Mutating an antibody Fv against a RelE/ParE family toxin

The target was a bacterial type II toxin-antitoxin system RelE/ParE family toxin: MPFEIILAPEANADLRGIRAFHRAEILGAIDSHLQYAPTNLSRSRIKRLRLIDSPAYRLRVGDYRVYYDVNDDAQTVNILRVIHKGDSARYLGEAGGDA

The starting Fv, with its heavy and light chains each numbered sequentially, was: VH: EVQLVESGGGLIQPGGSLRLSCAASGLTFSKSGMSWVRQAPGKGLEWVSVIEPKGKTGYADSVKGRFTISRDNSKNTLYLQMNSLRAEDTAVYYCARTLGLFDSWGQGTLVTVSS VL: DIQMTQSPSSLSASVGDRVTITCQASQDINGWLNWYQQKPGKAPKLLIYDDTTLATGVPSRFSGSGSGTDFTFTISSLQPEDIATYYCQQSDSYPFTFGQGTRLEIK

Predicted complex (target, then binder):
Amino acid sequence: MPFEIILAPEANADLRGIRAFHRAEILGAIDSHLQYAPTNLSRSRIKRLRLIDSPAYRLRVGDYRVYYDVNDDAQTVNILRVIHKGDSARYLGEAGGDA
Amino acid sequence: EVQLVESGGGLIQPGGSLRLSCAASGLTFSKSGMSWVRQAPGKGLEWVSVIEPKGKTGYADSVKGRFTISRDNSKNTLYLQMNSLRAEDTAVYYCARTLGLFDSWGQGTLVTVSS
Amino acid sequence: DIQMTQSPSSLSASVGDRVTITCQASQDINGWLNWYQQKPGKAPKLLIYDDTTLATGVPSRFSGSGSGTDFTFTISSLQPEDIATYYCQQSDSYPFTFGQGTRLEIK
């Protein structure tokens, strides 16, 4: 019962700005970790973000963070953004309502 | 920029009640988790309570049943209702925006519980 | 509840020294560890989140590392303006908990 992985336009744009080696690593991790168990919280890989409405989850891939929501009814994973770790606080601030 | 301003602190007798307020600006308030964090004079930081954007709440064991966190998104205001106050509740109370980390803090309001 | 234990409780060091503060969690916190600086009379300031990531505008002399339950905060070359109390904090699960703090002074 694999989930369908859907990349938002913003996430596609993020990936296009990332070097090909890192982009391939990120896409591989999305496929391997999010197709079957996108809500299985791992110790250092997947975290649930309870303190913002969306995104609800984060996947760590090296120095990158993949932010996504999961729709269990539709069996989809919606990849919203792919953010370098140094920009994560700014992105999370925006998701939490920063102007 | 996010700004948080606490108010409502003061001197109260043991067993009394007090309501703290935190006015927020510079953000879409309803999208953020918010916490109260306190610091007794000369002591360390203690997390008191959180309210998530969707309304779920959490409390430190030391305040459960006595304190109630709430928010009014139409007023961009966070509240802490403190009942059955004790001397050990004496502290500076900070309001903090919470995204899994406390990235914005108010300047604090002092609550003193003394007879 | 997850207890956070900092060491040392206080320390004194000279300008230019390497300073190390440790933080131990009572259970694995999955790298959800933050570090704060608090100067007297001021609110705390976030320095490091997610164990190793510097907050915006924080000087590169500050760093964090660790794994599992054991975390380290380092100032590579102590500056006079670094006089403060430092706190670790876990954000893995409620209740969120802080270490008891480490007061840092300049000799």

Every structure and outcome described here was predicted by computation, and no affinity was measured.

Round 1. After heavy Gly33Ala, the binder was predicted to hold the target far more loosely than the parent, which at this point was the starting Fv. This CDR-H1 glycine had made a backbone-to-backbone hydrogen bond with target Leu51, and the alanine variant could not be placed reliably. Such a close approach probably left no room for even a methyl group, or needed a conformation that glycine adopts easily. The mutation was dropped.

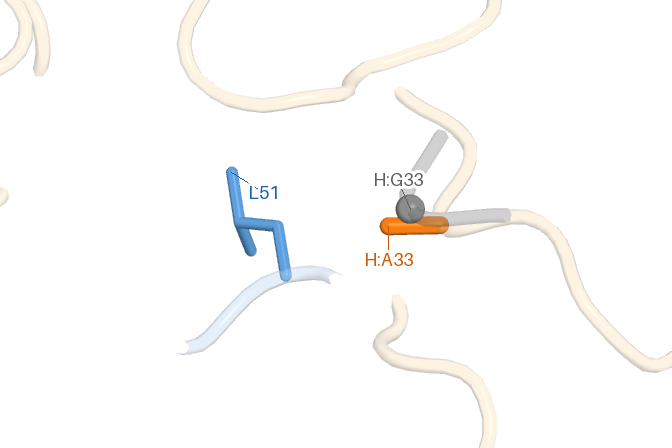
Heavy Gly33Ala beside target Leu51, with the old side chain in gray, the new one in orange and the target's residues in blue. The close-ups each come from a single predicted structure, whose polar contacts are dashed; the discussion ignores those that don't recur across predictions.

Round 2. With heavy Glu52Trp, the modelled binder engaged the target far less readily. The CDR-H2 glutamate had only grazed target Arg50 and Leu51, and tryptophan gave no convincing complex. The indole may have been too bulky, or a negative charge near the arginine may have mattered more than the slight contact suggested. Glutamate stayed.

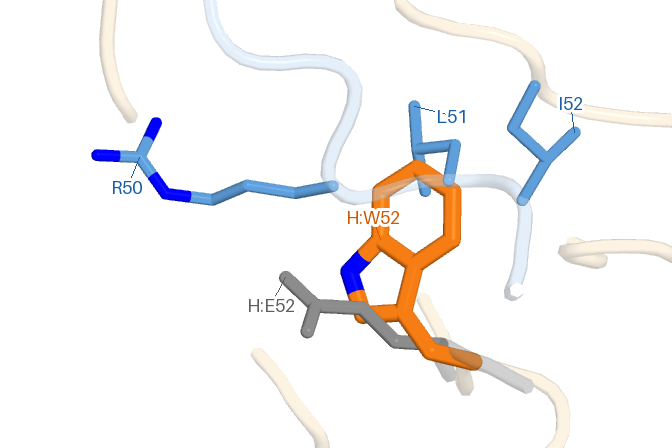
Heavy Glu52Trp laid onto the parent's pose, with target Arg50, Leu51 and Ile52.

Round 3. Heavy Ser32His/Gly33Met, when placed in the parent, shifted predicted binding very unfavorably and was discarded. These CDR-H1 neighbors had hydrogen-bonded to the target backbone, Ser32 at Gly96 and Gly33 at Leu51. The variant had no dependable binding mode. Given round 1, losing the glycine could have been enough, so little could be learned about the histidine.

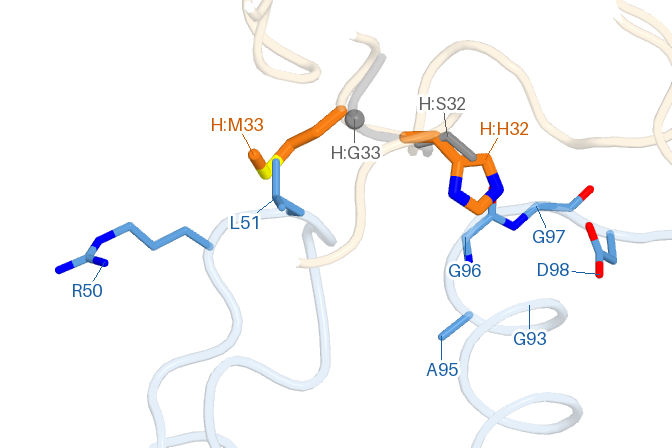
Heavy Ser32His/Gly33Met laid onto the parent's pose, near target Leu51, Gly96 and Gly97.

Round 4. In a word, the prediction for heavy Leu27Tyr was better. The CDR-H1 leucine had only brushed target Gly96, Gly97 and Asp98, whereas tyrosine rested against Gly97. Glycine leaves its backbone exposed, and a flat aromatic ring plausibly covered that surface better than a shorter, branched side chain. The gain came even though heavy Ser32 lost its hydrogen bond to target Gly96. This variant became the parent.

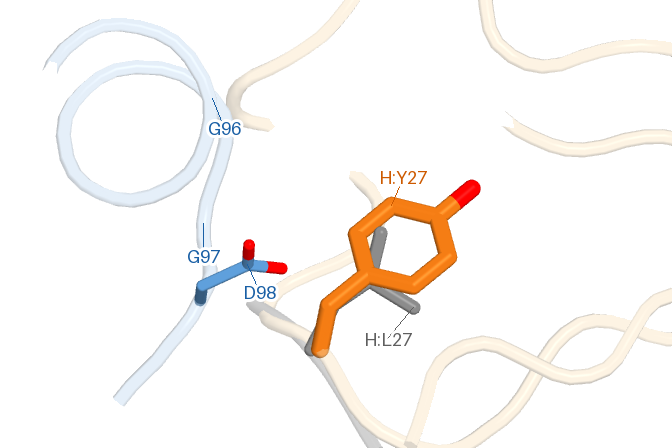
Heavy Leu27Tyr beside target Gly96, Gly97 and Asp98.

Round 5. The heavy Val50Thr/light Tyr49Arg variant seemed, in the model, to bind far less strongly than the parent and was set aside. Heavy position 50, in CDR-H2, skimmed target Leu51 with either residue. Light Tyr49, in the framework, had lain against target Ser88 and Ala89 and hydrogen-bonded to the Ala89 backbone, but arginine kept only the Ala89 packing. Heavy Leu99 gained contact with target Ile52, while heavy Arg97 lost its hydrogen bond to the target Gly96 backbone. I suspect the target helix suited the ring better, although neither mutation was tested alone.

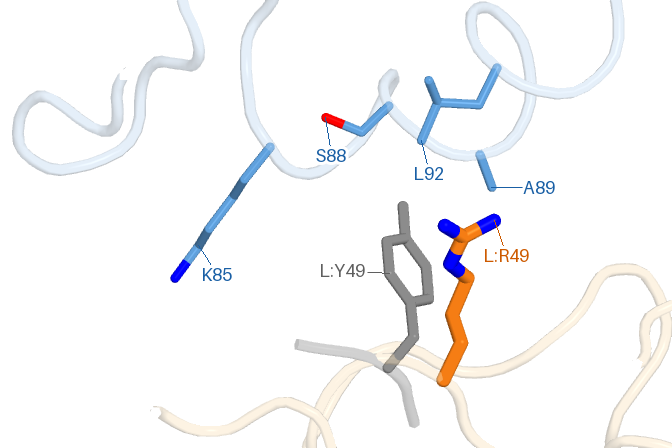
Light Tyr49Arg with target Lys85, Ser88, Ala89 and Leu92.

Round 6. After heavy Arg97His/light Gly31Tyr, the binder's computed hold was far looser than the parent's. Heavy Arg97, in CDR-H3, had formed a salt bridge with target Asp98 and a hydrogen bond to the Gly96 backbone, while light Gly31, in CDR-L1, scarcely reached target Lys47. No trustworthy complex emerged. Histidine, shorter and mostly neutral, would probably replace that arginine poorly, but the added tyrosine bulk could also have been responsible. Neither was kept.

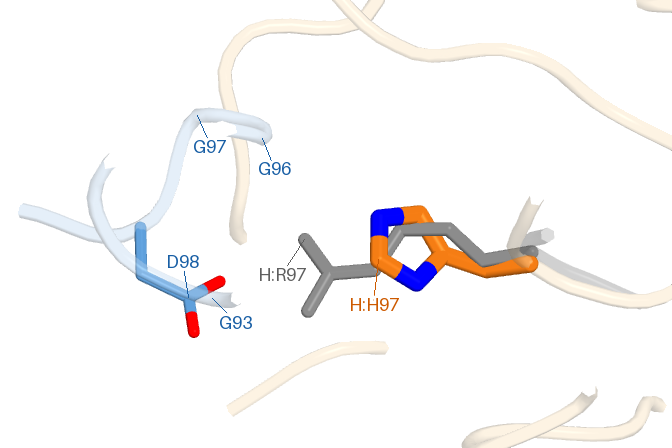
Heavy Arg97His laid onto the parent's pose, with target Gly93, Gly96, Gly97 and Asp98.

Round 7. Carrying light Tyr94Ser, the binder was expected to bind less readily, so tyrosine was retained. This CDR-L3 residue had made glancing contact with target Leu51, and serine made no lasting contact at all. Light Asn30 picked up target Ser44, and the heavy Arg97 hydrogen bond to target Gly96 disappeared. The ring may have helped enclose Leu51, though so slight a contact did not fully explain the loss.

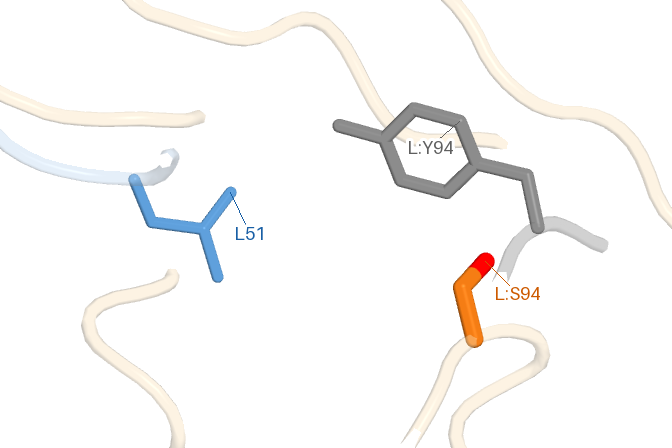
Light Tyr94Ser beside target Leu51.

Round 8. Introduced into the parent, heavy Ser32Gln/Val50Leu moved predicted binding sharply for the worse and was rejected. Glutamine kept the serine's packing against target Gly96 and added hydrogen bonds to that backbone and to Asp98, while leucine settled onto target Leu51, which valine had hardly reached. Nearby gains included a salt bridge from heavy Glu52 to target Arg50. However, heavy Lys31 came off target Gly97, heavy Arg97 lost its bond to Gly96, and light Tyr49 left Ser88. The larger side chains may have unseated the surrounding loops, but the contacts did not account for so large a drop.

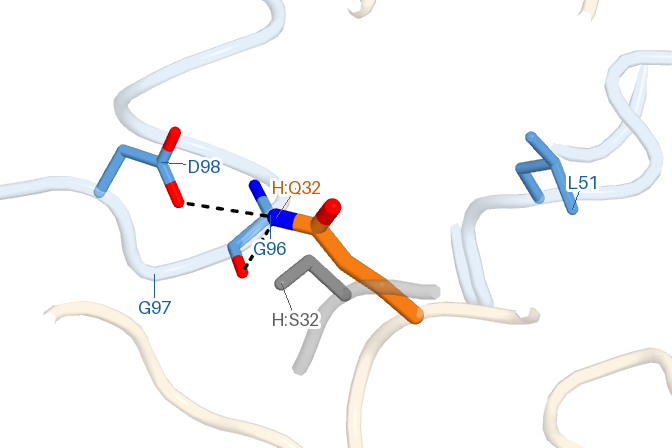
Heavy Ser32Gln with target Leu51, Gly96, Gly97 and Asp98.

Round 9. If I had to sum up the prediction for light Asn30Asp in a word, it would be neutral. The CDR-L1 asparagine had used its backbone to hydrogen-bond with target Lys47. Aspartate instead lay against target Arg43 and Ser44, hydrogen-bonded with Ser44 and Arg60, and formed a salt bridge with Arg60. Elsewhere, heavy Lys31 gained a backbone bond to target Asp53, and heavy Lys54 approached the similarly charged target Arg48. That repulsion, or the cost of stripping water from a carboxylate, may have cancelled the gains. The parent stood.

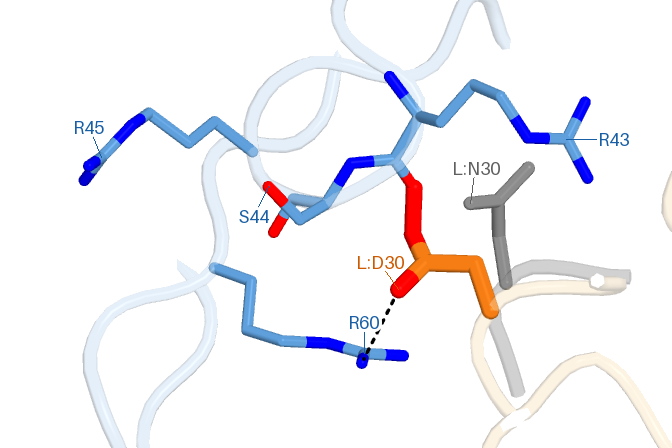
Light Asn30Asp, with the parent laid onto the new pose, near target Arg43, Ser44, Arg45 and Arg60.

Round 10. After heavy Pro53Trp, the modelled grip on the target was far weaker than the parent's. The CDR-H2 proline had nestled against target Leu51 and Ile52, and with tryptophan the Fv found no well-defined position. A large indole presumably could not fit where the compact ring had sat, or the loop needed proline's rigidity. Proline was kept.

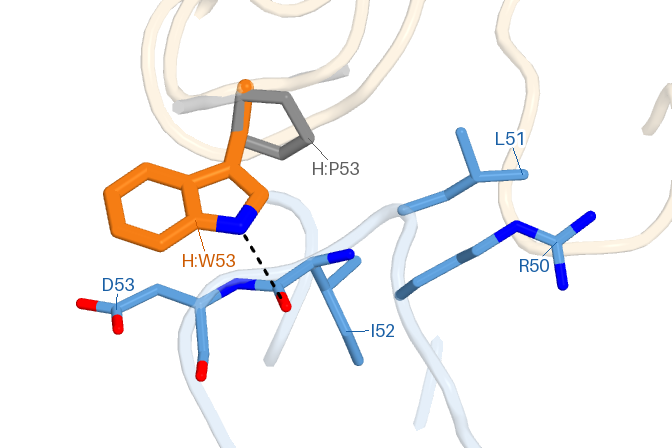
Heavy Pro53Trp with target Arg50, Leu51, Ile52 and Asp53.

Round 11. With heavy Pro53Ala, the binder was predicted to bind far less readily, and the parent was again unchanged. The proline's packing against target Leu51 and Ile52 once more gave way to an uncertain placement. Since a small residue had failed as well as a large one, crowding alone was an unlikely explanation. Proline's particular shape, or its restraint of the backbone, fitted both results better.

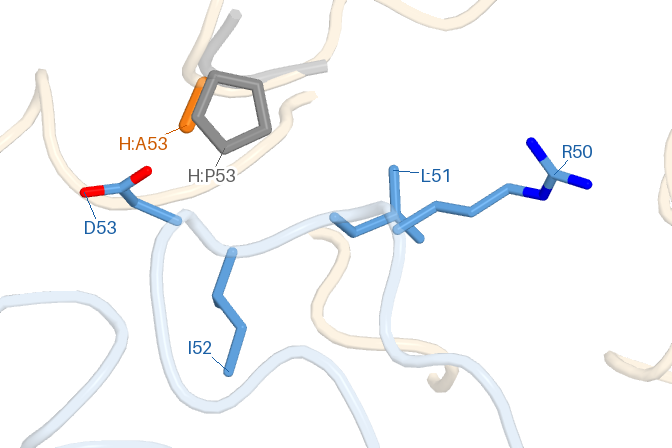
Heavy Pro53Ala with target Arg50, Leu51, Ile52 and Asp53.

Round 12. Heavy Lys56Asp, when placed in the parent, left predicted binding about where it was and was not adopted. The CDR-H2 lysine had sat near target Arg50, a potentially repulsive pairing, but aspartate found no stable partner. Meanwhile, heavy Lys54 neared target Arg48, light Asn30 met target Ser44, and heavy Arg97 lost its bond to target Gly96. Solvent may have screened position 56 enough that its charge mattered little.

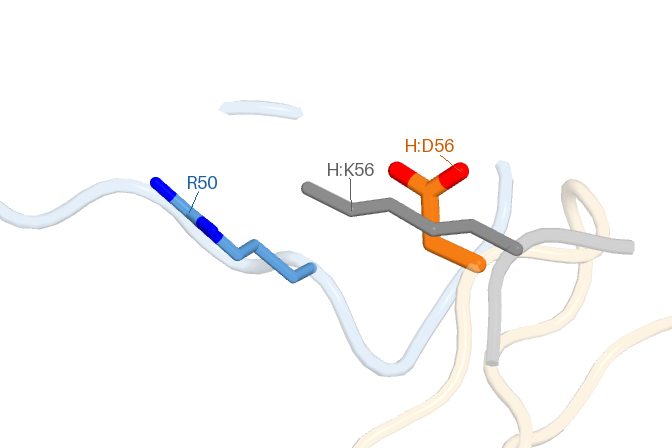
Heavy Lys56Asp beside target Arg50.

Round 13. The one-word verdict on heavy Ser32Ile/Leu99Ile, as computed, was worse. Ile32 added target Gly93 to the serine's Gly96 contact. In CDR-H3, Ile99 pressed against target Ile52, Ala89 and Leu92, where leucine had made only light contacts. Heavy Lys31 and Pro53 gained target Asp53, but heavy Thr28 and Lys31 lost their packing against Gly97, and heavy Arg97 its bond to Gly96. As in round 8, new contacts seemed to come at the expense of the fit along the target's glycine-rich tail. Both mutations were dropped.

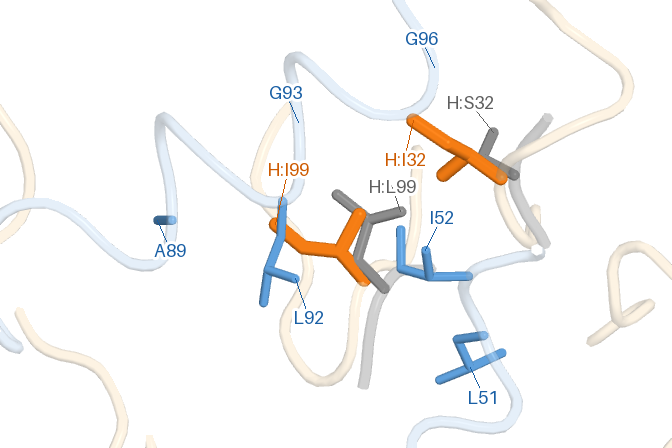
Heavy Ser32Ile/Leu99Ile with target Ile52, Ala89, Leu92, Gly93 and Gly96.

Round 14. It seemed from the prediction that the light Asp28Tyr/Ser91Thr variant bound more strongly than the parent. In CDR-L1, Asp28 had formed a salt bridge with target Arg43, and tyrosine packed against that arginine instead. Light Asn30 also gained a hydrogen bond to the target Ser44 backbone. Position 91, in CDR-L3, had no persistent target contact with either residue. An aromatic ring against arginine can be worth more than an exposed ion pair, but threonine might have helped indirectly, so the credit could not be divided. The double mutant became the parent.

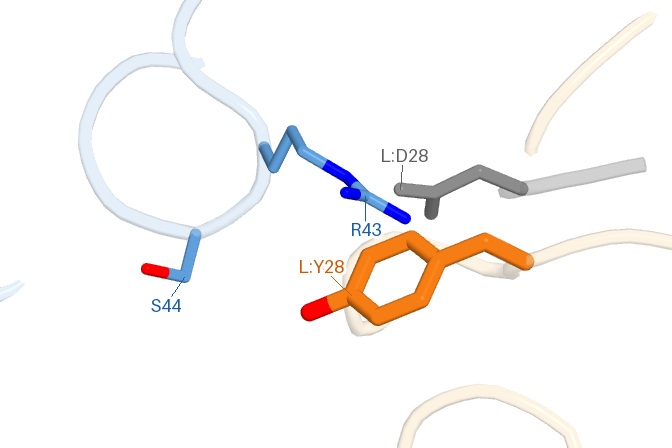
Light Asp28Tyr beside target Arg43 and Ser44.

Round 15. After heavy Pro53Met/light Tyr28Asn, the binder was expected to hold on far more loosely than the parent. Methionine preserved the contacts with target Leu51 and Ile52 and added Asp53, and heavy Glu52 closed onto Leu51. Asparagine, however, let go of target Arg43, and light Asn30 lost its bond to target Ser44. Losing either the proline or the tyrosine ring could plausibly have done the damage. Neither mutation went forward.

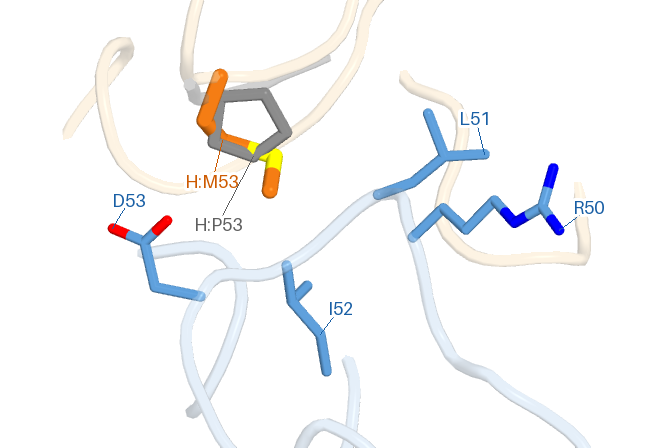
Heavy Pro53Met with target Arg50, Leu51, Ile52 and Asp53.

Round 16. Bearing heavy Ser32Ala, the modelled binder bound much as before. Alanine sat against target Gly96 just as serine had. The hydroxyl appeared dispensable, consistent with its hydrogen bond having gone in round 4. With no clear gain, serine remained.

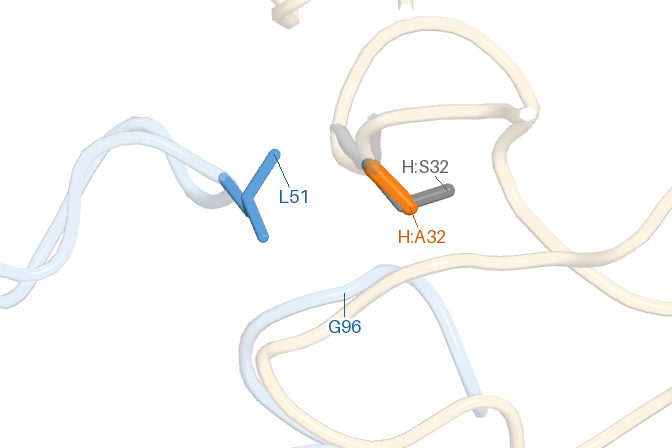
Heavy Ser32Ala with target Leu51 and Gly96.

Round 17. Heavy Gly33Lys, put into the parent, shifted computed binding very unfavorably and was discarded. Where glycine had hydrogen-bonded to the target Leu51 backbone, lysine yielded no credible bound arrangement. This matched the alanine and methionine variants and suggested that the site tolerated side chains poorly, whatever their chemistry.

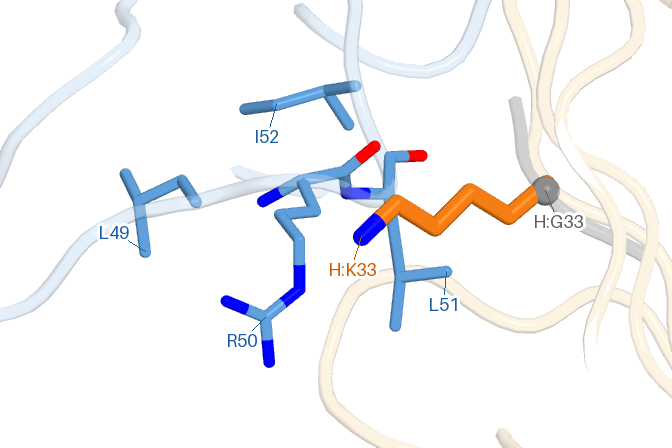
Heavy Gly33Lys laid onto the parent's pose, with target Leu49, Arg50, Leu51 and Ile52.

The best design was the round 14 variant, carrying heavy Leu27Tyr and light Asp28Tyr/Ser91Thr. It was predicted to bind far better than the starting Fv, with moderate confidence in the modelled interface.

Its sequence was: VH: EVQLVESGGGLIQPGGSLRLSCAASGYTFSKSGMSWVRQAPGKGLEWVSVIEPKGKTGYADSVKGRFTISRDNSKNTLYLQMNSLRAEDTAVYYCARTLGLFDSWGQGTLVTVSS VL: DIQMTQSPSSLSASVGDRVTITCQASQYINGWLNWYQQKPGKAPKLLIYDDTTLATGVPSRFSGSGSGTDFTFTISSLQPEDIATYYCQQTDSYPFTFGQGTRLEIK

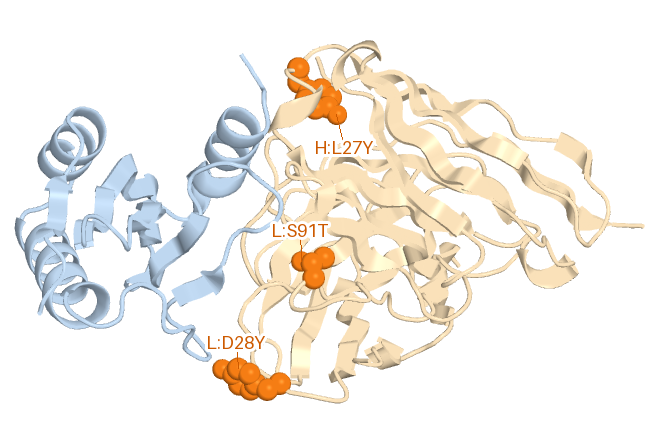
The whole final complex, with the target in pale blue, the binder in pale orange and the side chains that differ from the start as orange spheres.

Taken together, the predictions favored a close, compact fit around target Leu51 and Ile52. That meant glycine at heavy 33 for the backbone hydrogen bond, proline at heavy 53, glutamate over tryptophan at heavy 52, and tyrosine over serine at light 94. Heavy Thr98 and light Phe96 also lined Leu51 but were never varied. Along the target's tail, from Gly96 to Asp98, the models preferred tyrosine at heavy 27 and accepted serine or alanine at heavy 32, with heavy Thr28 and Lys31 lying against the glycines and heavy Arg97 pairing with Asp98.

The light chain met a largely basic surface. In the favored design, light Tyr28 covered target Arg43, a choice tested only together with Thr91. Light Trp32 and Asp92 met target Lys47, and light Asp50 paired with target Arg58, Arg60 and Arg65, although those three binder positions went untested. Light Tyr49 lay along the target helix at Ser88 and Ala89.

The predictions argued most clearly against replacing heavy Gly33 or Pro53. With less certainty, because the mutations came in pairs, they also argued against enlarging heavy 32 or giving up heavy Arg97 or light Tyr49. Extra acidic residues at light 30 or heavy 56 brought no predicted benefit, and added contacts were no guarantee of improvement, especially when existing packing was lost to make them.